# A nanobody against precorrin-6A synthase

The target was precorrin-6A synthase (deacetylating) from Actinomycetes, an enzyme of vitamin B12 biosynthesis, and the binder was a 116-residue nanobody. All structures here were computed, and every effect on binding is a prediction rather than a measurement.

Target sequence: MIEPVEVRVVGFGMGPQHVTPEAAGALAGCDYALAVSKRDDDPLLAVRRAVCEAHGVELVVVPDPERDRSPGLDRAGYEGAVADWYAARLAAYRSVLTERGGVCAFLVWGDPSLYDGTIRIVRDLAVPYDVLPGISAPQMLAARHGIVLHDVGQPVHVTTARRLRADVAAGQRNVVVMLTGGVDLEGFEDWTIWWGANLGGAGERLVSGLVRDVVEDIGAARVAAKAEAGWVMDLFLLRAPVDGSDGSDGGDGGDAEGSDDGAA

Starting nanobody: EVQLVESGGGLVQAGGSLRLSCAASGSSDEQKGQGWYRQAPGKQRVVVASIYTDGEPEYSNSVKGRFTISRDNAKNTVYLQMNSLKPEDTAVYYCWLNEGRGSIYWGQGTQVTVSS

Predicted complex (target, then binder):
């Protein structure tokens, strides 16, 4: 007797130690979890296996479909290849869900709300679902460095390495940058960076300081993290230098309290 | 306690239309979605259509273009308009309501029979 499909999208944070009591309760009610992988020895799959083992949930692994990455694709060919890949992935999920039924967990690294496609997939499957949050990579970054993501009274902008330069050109000065596979920091030499890799897991590395002072350290730390863990996931907070126009230190501004300090 | 009552099923000839209703009582204001599954004789219960909190509908491939899901929030009722019915649409249709946090409720089902 096959039960109707229900899905729980579970953010597990940066590893098994980050599964919240609420997420653990949701996992306890699941009949299995579903993951895609290109290989059985995928180190990222190993983390999901550990979460499943810790919570007594069977992990079902399906092969991830191949995507056409031909270097000669124009924009329309690229978009078509991505659409074909997505449809094949959706079909693979649907096949397993239809065959097994029941309550299925989709395990999401970090939190499902940040640059993750799982919620979209589940909605396209038209199944009932719940979302359980997890500790996100930006939260872990801030915690590991002991900082607040927001500068005083200012916004924080969450973006990707691909969009970083456009967003800064548009005026963003305090940015969390995700999806960072080798971002070029040229031009940001006077900015402050708080960088982290493999937060909460094997190969964890942290580097912070002025970009000009630490960019080589970041490169070396990325290599070391990958060598230790077999994979690397990094992100950073990048913050523009404080300019002298805040009115409290710049010179003879004429106000009573701040005008004595800056002029000399 | 959430209770779901389906209605609107019946016998219809191929090419015809039916409108199913699912009235919910006892549900909270915080629902995560509503939808329909169906179970043909000797088959598994499968997805038909869903409507989520943003009002956007989703459909299985077998019904897309023929079925329309909608919701009347004032009546706490979800509808399934079924057009261009085919004999393979013959099934018991179950509505569901997801209140979140593992609270998914199912109706008793309503029979739809499409004769050729």
């Amino acid at each position: 007797m096959i039960e109707p499909v229900e899905v729980r999208v579970v953010g597990f944070g940066m590893g098994p130690q980050h599964v919240t009591p609420e997420a653990a309760g949701a996992l306890a009610g699941c009949d299995y979890a579903l993951a895609v992988s290109k290989r059985d020895d995928d180190p990222l799959l190993a983390v999901r296996r550990a979460v499943c083992e810790a919570h007594g949930v069977e992990l079902v692994v399906v092969p991830d479909p191949e995507r056409d990455r031909s270097p000669g694709l124009d924009r329309a060919g690229y978009e078509g290849a991505v659409a074909d890949w997505y449809a094949a992935r959706l079909a693979a999920y649907r096949s397993v869900l239809t065959e097994r039924g029941g309550v299925c967990a989709f395990l999401v690294w970090g939190d499902p709300s940040l640059y993750d496609g799982t919620i979209r997939i589940v909605r396209d499957l038209a199944v009932p679902y719940d979302v359980l949050p997890g500790i996100s990579a930006p939260q872990m970054l801030a915690a590991r460095h002991g900082i607040v993501l927001h500068d005083v009274g200012q916004p924080v902008h969450v973006t990707t390495a691909r969009r970083l330069r456009a967003d800064v050109a548009a005026g963003q000065r305090n940015v969390v940058v995700m999806l960072t596979g080798g971002v070029d920091l040229e031009g940001f030499e006077d900015w402050t960076i708080w960088w982290g890799a493999n937060l909460g897991g094997a190969g964890e590395r942290l580097v912070s300081g002025l970009v000009r002072d630490v960019v080589e350290d970041i490169g070396a730390a990325r290599v070391a993290a990958k060598a230790e863990a077999g994979w690397v996931m990094d992100l950073f907070l990048l913050r523009a230098p404080v300019d002298g126009s805040d009115g409290s230190d710049g010179g003879d501004g004429g106000d009573a309290e701040g005008s004595d300090d800056g002029a000399a | 306690e959430v209770q779901l009552v389906e209605s609107g099923g019946g016998l219809v000839q191929a090419g015809g239309s039916l409108r199913l209703s699912c009235a919910a009582s006892g549900s909270s204001d915080e629902q995560k979605g509503q939808g329909w599954y169906r179970q043909a004789p000797g088959k598994q219960r499968v997805v038909v259509a869903s409507i989520y909190t943003d009002g956007e509908p989703e459909y299985s491939n077998s019904v897309k273009g023929r079925f329309t899901i909608s919701r009347d929030n004032a009546k706490n009722t979800v509808y399934l308009q079924m057009n261009s019915l085919k004999p393979e649409d013959t099934a018991v249709y179950y509505c569901w309501l997801n209140e979140g946090r593992g609270s998914i409720y199912w109706g008793q089902g309503t029979q739809v029979t499409v004769s050729s």

Residues are numbered sequentially along each chain, not by an antibody scheme.

In the starting design, framework residues Tyr37, Gln44, Arg45 and Trp106 covered the target's N-terminal loop around Ile2 and Pro4. CDR2 met the target's helical Arg123 and the loop beyond it, while CDR3 lay across target Pro128 and the strand carrying Tyr129 and Asp130.

## 1. Ser28 to Val and Tyr52 to Gln

Mutating Ser28 to Val and Tyr52 to Gln kept predicted binding about steady, and the starting design was retained. Position 28 in CDR1 made no lasting contact with either side chain. In CDR2, Gln52 preserved the tyrosine's packing against target Arg123 and Tyr129 but lost its hydrogen bond to the Val127 backbone. Binder Ser50 also lost its bond to the backbone of target Ala126, which suggested that neither bond was essential.

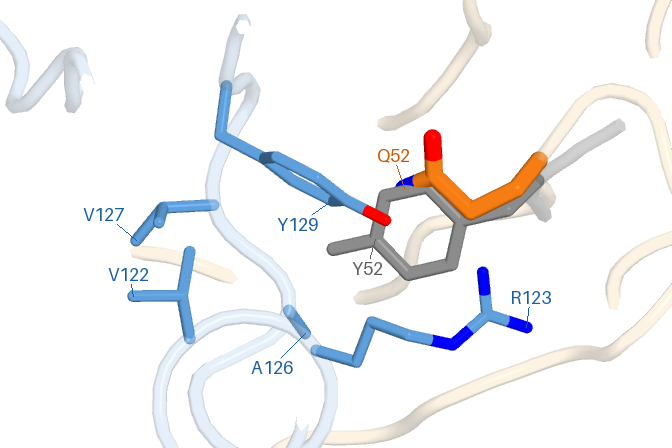
Tyr52 to Gln beside target Arg123, Val127 and Tyr129, with the old side chain gray, the new one orange and target residues blue. Here and below, any dashes link polar atoms that lie close in one sampled model; the description keeps to bonds found in a majority of the models.

## 2. Tyr52 to Asp

The Tyr52 to Asp variant was expected to bind far more weakly than the starting design. It could not be placed reliably on the target, so its contacts were unknown. A short, charged side chain probably could not replace the ring's packing, even with target Arg123 nearby.

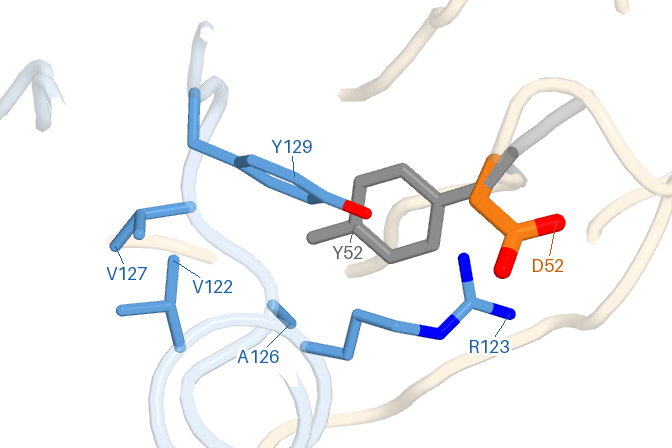
Tyr52 to Asp, overlaid on the earlier pose, with target Arg123, Val127 and Tyr129.

## 3. Tyr52 to Met and Ile104 to Arg

With Tyr52 mutated to Met and Ile104 to Arg, modelled engagement was greatly reduced, and no dependable pose emerged. Ile104 in CDR3 had rested on target Glu6 and Pro128. Arginine may have fitted poorly there, although this design did not separate the two mutations.

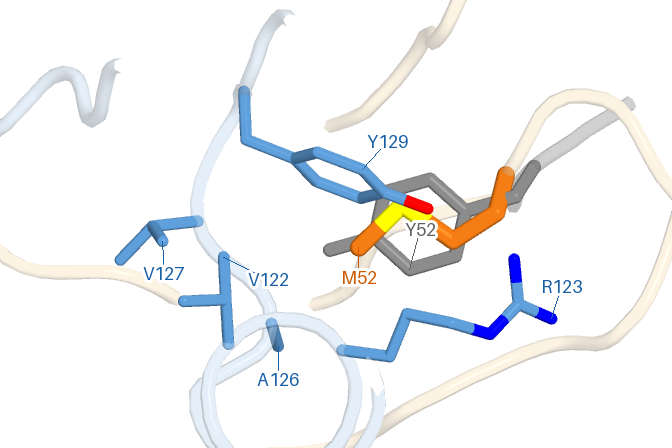
Tyr52 to Met, overlaid on the earlier pose, with target Arg123, Val127 and Tyr129.

## 4. Lys32 to Arg and Tyr52 to Ile

The binder carrying Lys32 to Arg and Tyr52 to Ile was predicted to fall far short of the starting design, and its placement was uncertain. Lys32 in CDR1 had only grazed target Tyr129 and Asp130. The likelier cause was therefore isoleucine, which branches near the backbone and lacks tyrosine's reach.

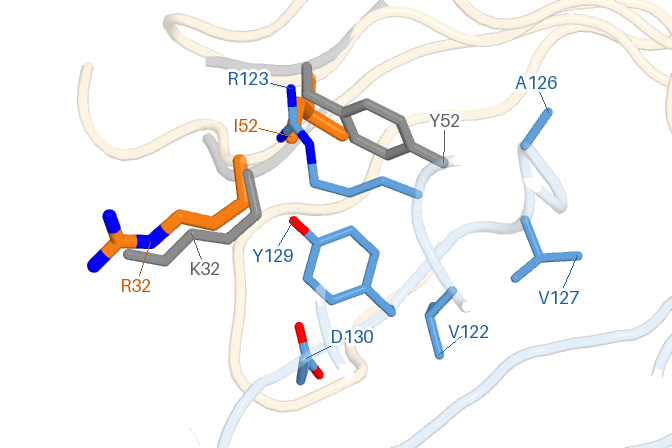
Tyr52 to Ile and Lys32 to Arg, overlaid on the earlier pose, with target Arg123, Tyr129 and Asp130.

## 5. Trp96 to Phe

The Trp96 to Phe form was computed to grip the target much less tightly, with no well-defined pose. Trp96 in CDR3 had covered target Val127 and Pro128, a nonpolar patch that the smaller ring may have left partly exposed.

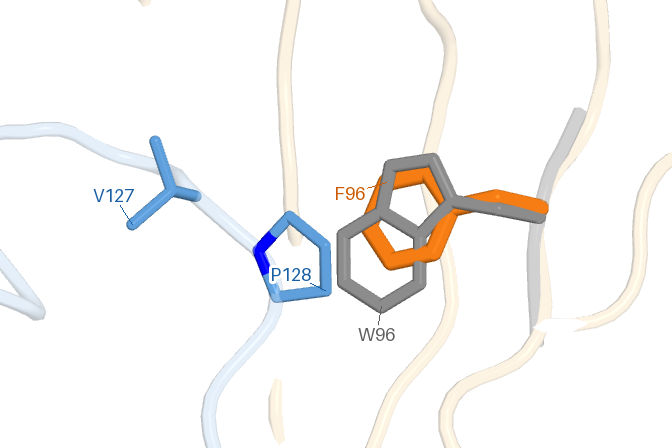
Trp96 to Phe, overlaid on the earlier pose, with target Val127 and Pro128.

## 6. Lys32 to Arg and Ile104 to Val

Upon mutation of Lys32 to Arg and Ile104 to Val, the complex was predicted to form more readily. Arg32 only brushed target Asp130, while Val104 kept the packing on target Glu6 but, in this model, not on Pro128. These contacts did not explain the gain. Both mutations were carried forward.

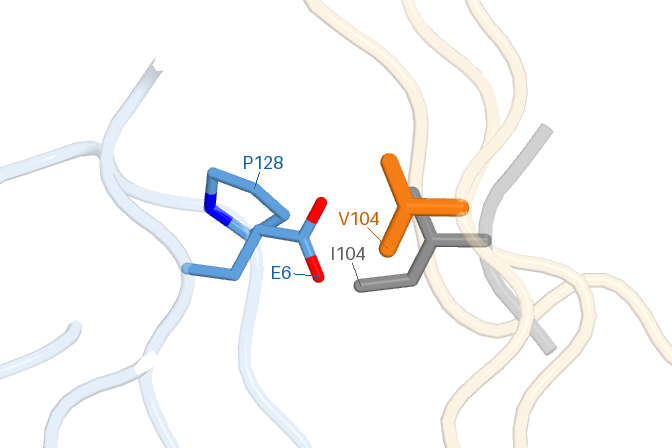
Ile104 to Val with target Glu6 and Pro128.

## 7. Arg32 to Lys and Tyr52 to Val

Returning Arg32 to Lys while mutating Tyr52 to Val lowered predicted binding sharply and left no trustworthy pose. Arg32 had been only lightly in touch with target Asp130. Valine, like isoleucine, was plausibly too short to lie against target Arg123 and Tyr129.

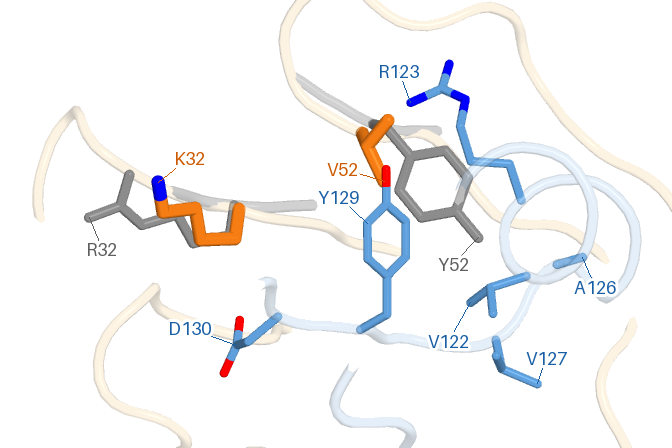
Tyr52 to Val and Arg32 to Lys, overlaid on the earlier pose, with target Arg123, Tyr129 and Asp130.

## 8. Tyr52 to Asn and Glu56 to Pro

The variant with Tyr52 to Asn and Glu56 to Pro was expected to bind far more weakly than the best design so far, and its pose was unresolved. Glu56 had made only glancing contact with target Arg123. Asparagine may have lacked reach, or proline may have distorted CDR2.

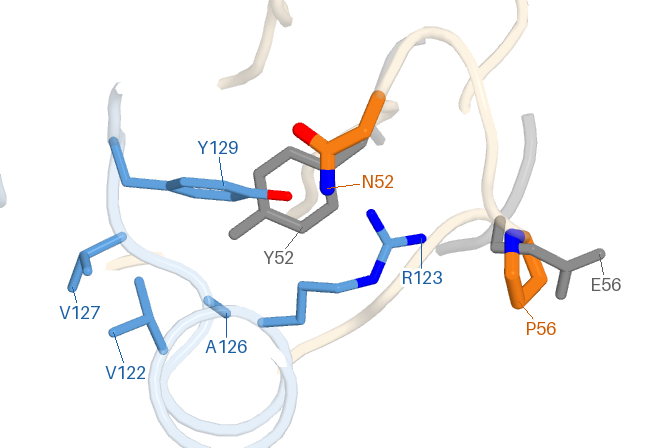
Tyr52 to Asn and Glu56 to Pro with target Arg123, Val127 and Tyr129.

## 9. Asp54 to Glu

Mutation of Asp54 to Glu greatly reduced modelled engagement and gave no reliable placement. Asp54 in CDR2 had formed a salt bridge with target Arg123. Glutamate keeps the charge but adds a methylene group, so the position apparently depended on geometry as well as charge.

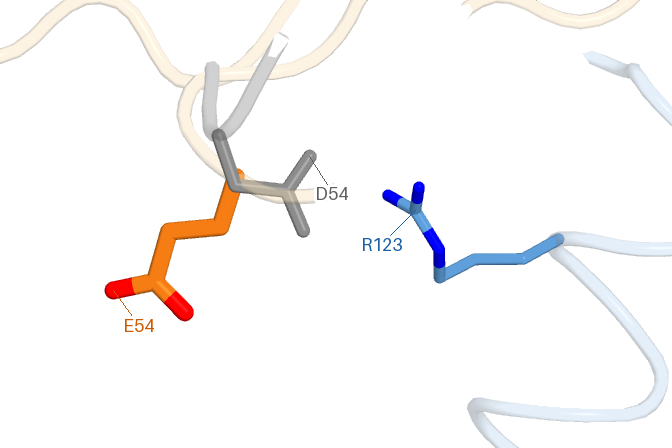
Asp54 to Glu with target Arg123.

## 10. Glu58 to Ala

The binder carrying Glu58 to Ala was predicted to outperform the best design so far. Glu58 in CDR2 had formed a salt bridge with target Arg120 and packed against Arg123 and Ala126, but it also sat near the negative Asp124. Alanine settled against target Asp124 and Ala126, and binder Tyr52 gained a hydrogen bond to the backbone of target Arg123. Relief of charge repulsion probably helped outweigh the lost bridge. Ala58 was kept.

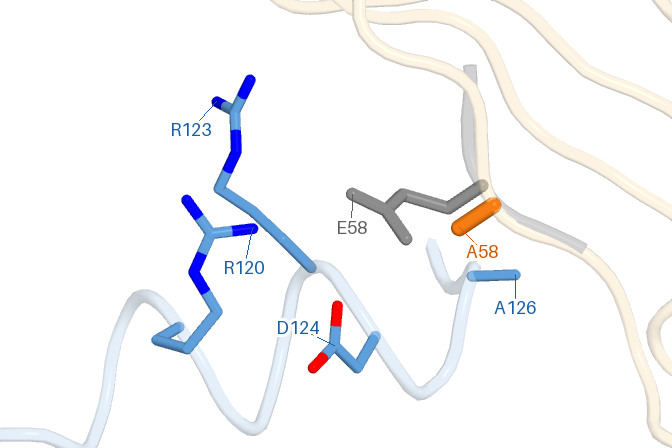
Glu58 to Ala with target Arg120, Arg123, Asp124 and Ala126.

## 11. Tyr52 to His and Ala58 to Phe

The form with Tyr52 to His and Ala58 to Phe was computed to grip less tightly. His52 still lay against target Arg123 and Tyr129 but lacked tyrosine's bonds to the backbone, while Phe58 added packing on Arg123. Binder Gln44 also lost a hydrogen bond to the backbone of target Thr98. Either the smaller ring at 52 or the bulk at 58 could have been responsible.

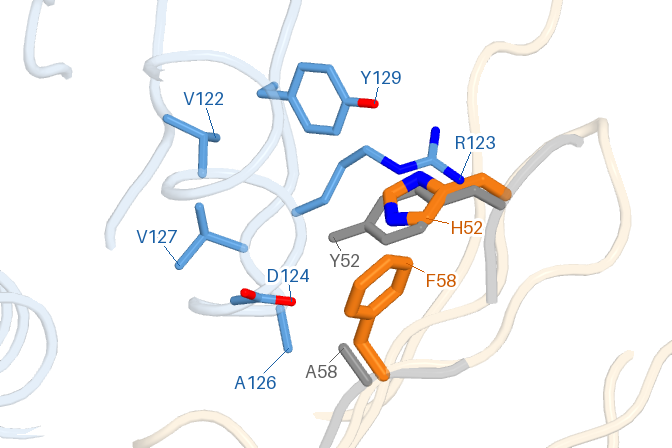
Tyr52 to His and Ala58 to Phe with target Arg123, Asp124, Ala126 and Tyr129.

## 12. Tyr59 to Val

Here Tyr59 to Val lowered predicted binding steeply. Tyr59 had merely skimmed target Asp124 and Ala126, and valine made no persistent contact. The bond from binder Gln44 to target Thr98 was again lost. So large an effect suggested that the tyrosine helped support the shape of CDR2.

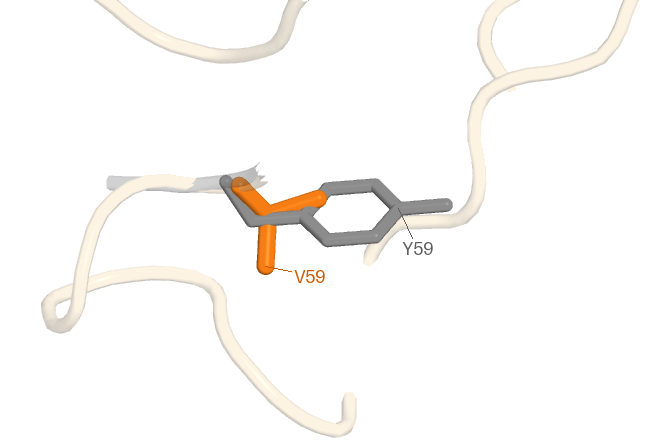
Tyr59 to Val, with no target residue near enough to be drawn.

## 13. Arg32 to Val

The Arg32 to Val variant was expected to bind more weakly. In the best design so far, Arg32 had come to form a salt bridge with target Asp130, whereas valine only grazed Tyr129. Binder Tyr52 also lost its bond to the backbone of target Arg123. The missing charge pair was the simplest explanation.

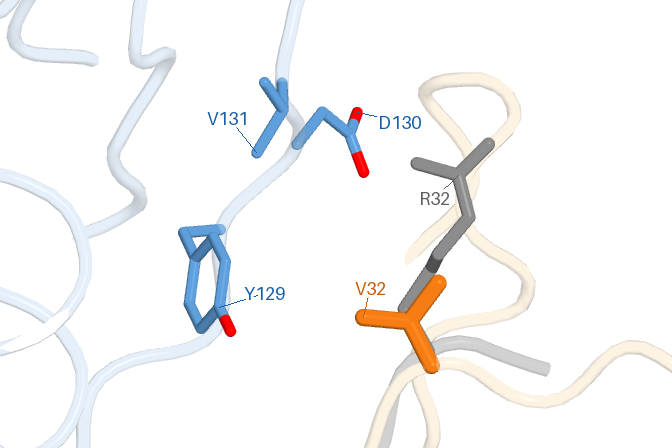
Arg32 to Val with target Tyr129, Asp130 and Val131.

## 14. Ser50 to Glu

With Ser50 mutated to Glu, modelled engagement fell greatly, and the binder found no convincing pose. The small CDR2 serine had sat against target Ala126, where a longer, charged side chain probably had neither room nor a partner.

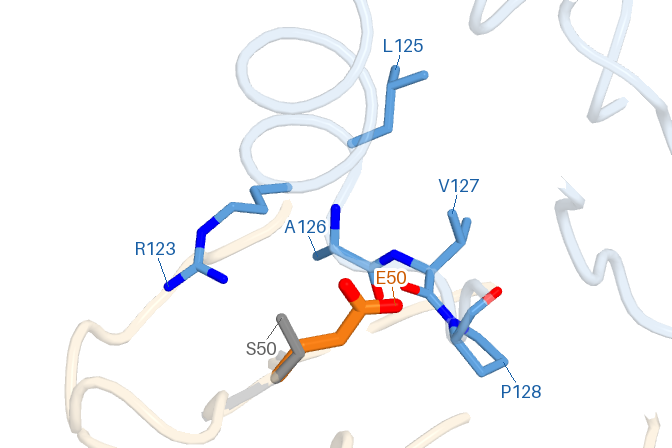
Ser50 to Glu, overlaid on the earlier pose, with target Arg123, Ala126 and Pro128.

## 15. Tyr52 to Met

The binder carrying Tyr52 to Met was predicted to roughly match the best design so far, and the mutation was not kept. Methionine maintained the packing on target Arg123 and Tyr129 without tyrosine's hydrogen bonds to the backbone. This pointed to Arg104 as the liability in design 3, although the surrounding sequence had since changed.

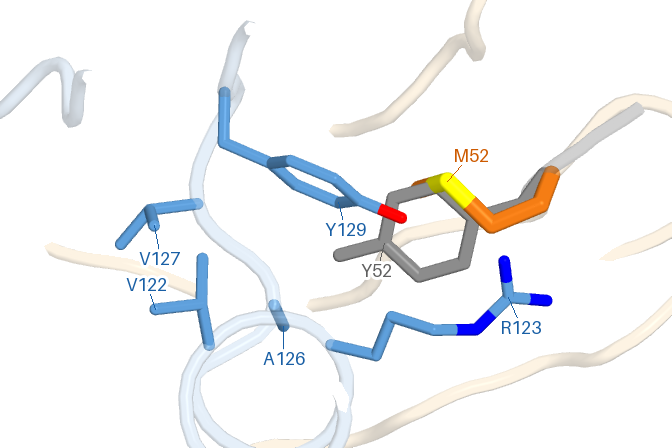
Tyr52 to Met with target Arg123, Val127 and Tyr129.

## 16. Tyr52 to Gln and Arg101 to Leu

Upon mutation of Tyr52 to Gln and Arg101 to Leu, the complex was predicted to form more readily, and both were kept. Gln52 preserved the packing on target Arg123 and Tyr129 while giving up the bonds to the backbone. In CDR3, Arg101 had by then only brushed target Asp130, whereas Leu101 lay against target Arg8 and Ala26 and hydrogen-bonded to Asp130 through its own backbone. Since design 1 had included Gln52 without benefit, leucine was the likelier contributor, but it was never tested alone.

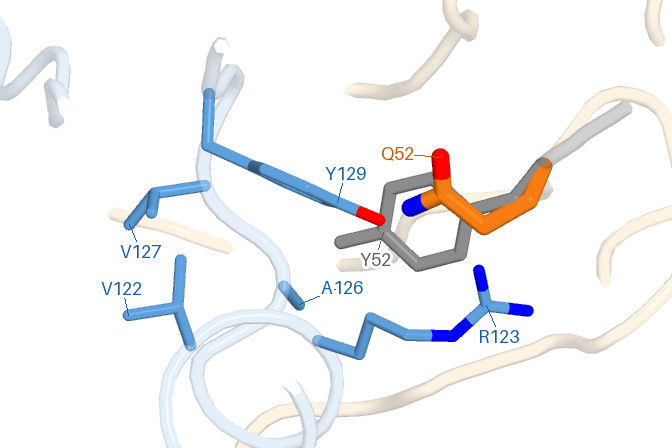
Tyr52 to Gln with target Arg123, Val127 and Tyr129.

## What the target asks of a binder

Design 16 was the best overall and was predicted to bind far better than the start. It combined Lys32 to Arg, Tyr52 to Gln, Glu58 to Ala, Arg101 to Leu and Ile104 to Val.

Final nanobody: EVQLVESGGGLVQAGGSLRLSCAASGSSDEQRGQGWYRQAPGKQRVVVASIQTDGEPAYSNSVKGRFTISRDNAKNTVYLQMNSLKPEDTAVYYCWLNEGLGSVYWGQGTQVTVSS

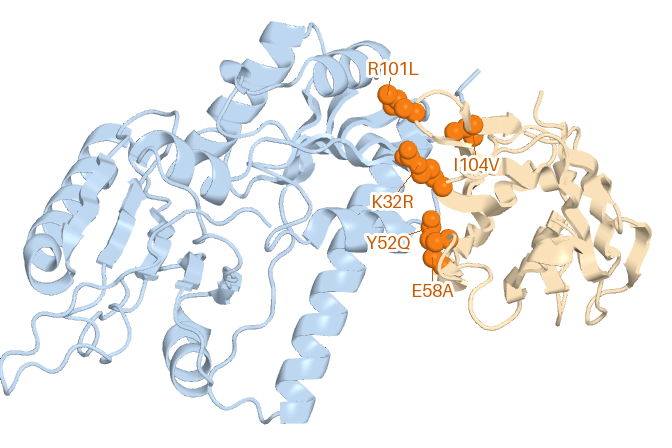
The final complex, with the target pale blue, the binder pale orange and side chains that differ from the start as orange spheres.

The predictions favored a largely nonpolar center, with binder Trp96 over target Val127 and Pro128, Val104 against Glu6 and Pro128, and probably Leu101 against Arg8 and Ala26. Framework Tyr37, Arg45 and Trp106 remained on target Pro4, and binder Asn98 remained bonded to target Tyr129 and Asp130, although these positions were not varied. Around this center, the models favored pairing binder Arg32 with target Asp130 and binder Asp54 with target Arg123.

In CDR2, they favored small residues at 50 and 58, tyrosine at 59, and a long, uncharged side chain at 52 (tyrosine, methionine or glutamine) to reach target Arg123 and Tyr129. They argued against short or beta-branched residues at 52, glutamate at 50, 54 or 58, a smaller ring at 96 and, less certainly, arginine at 104.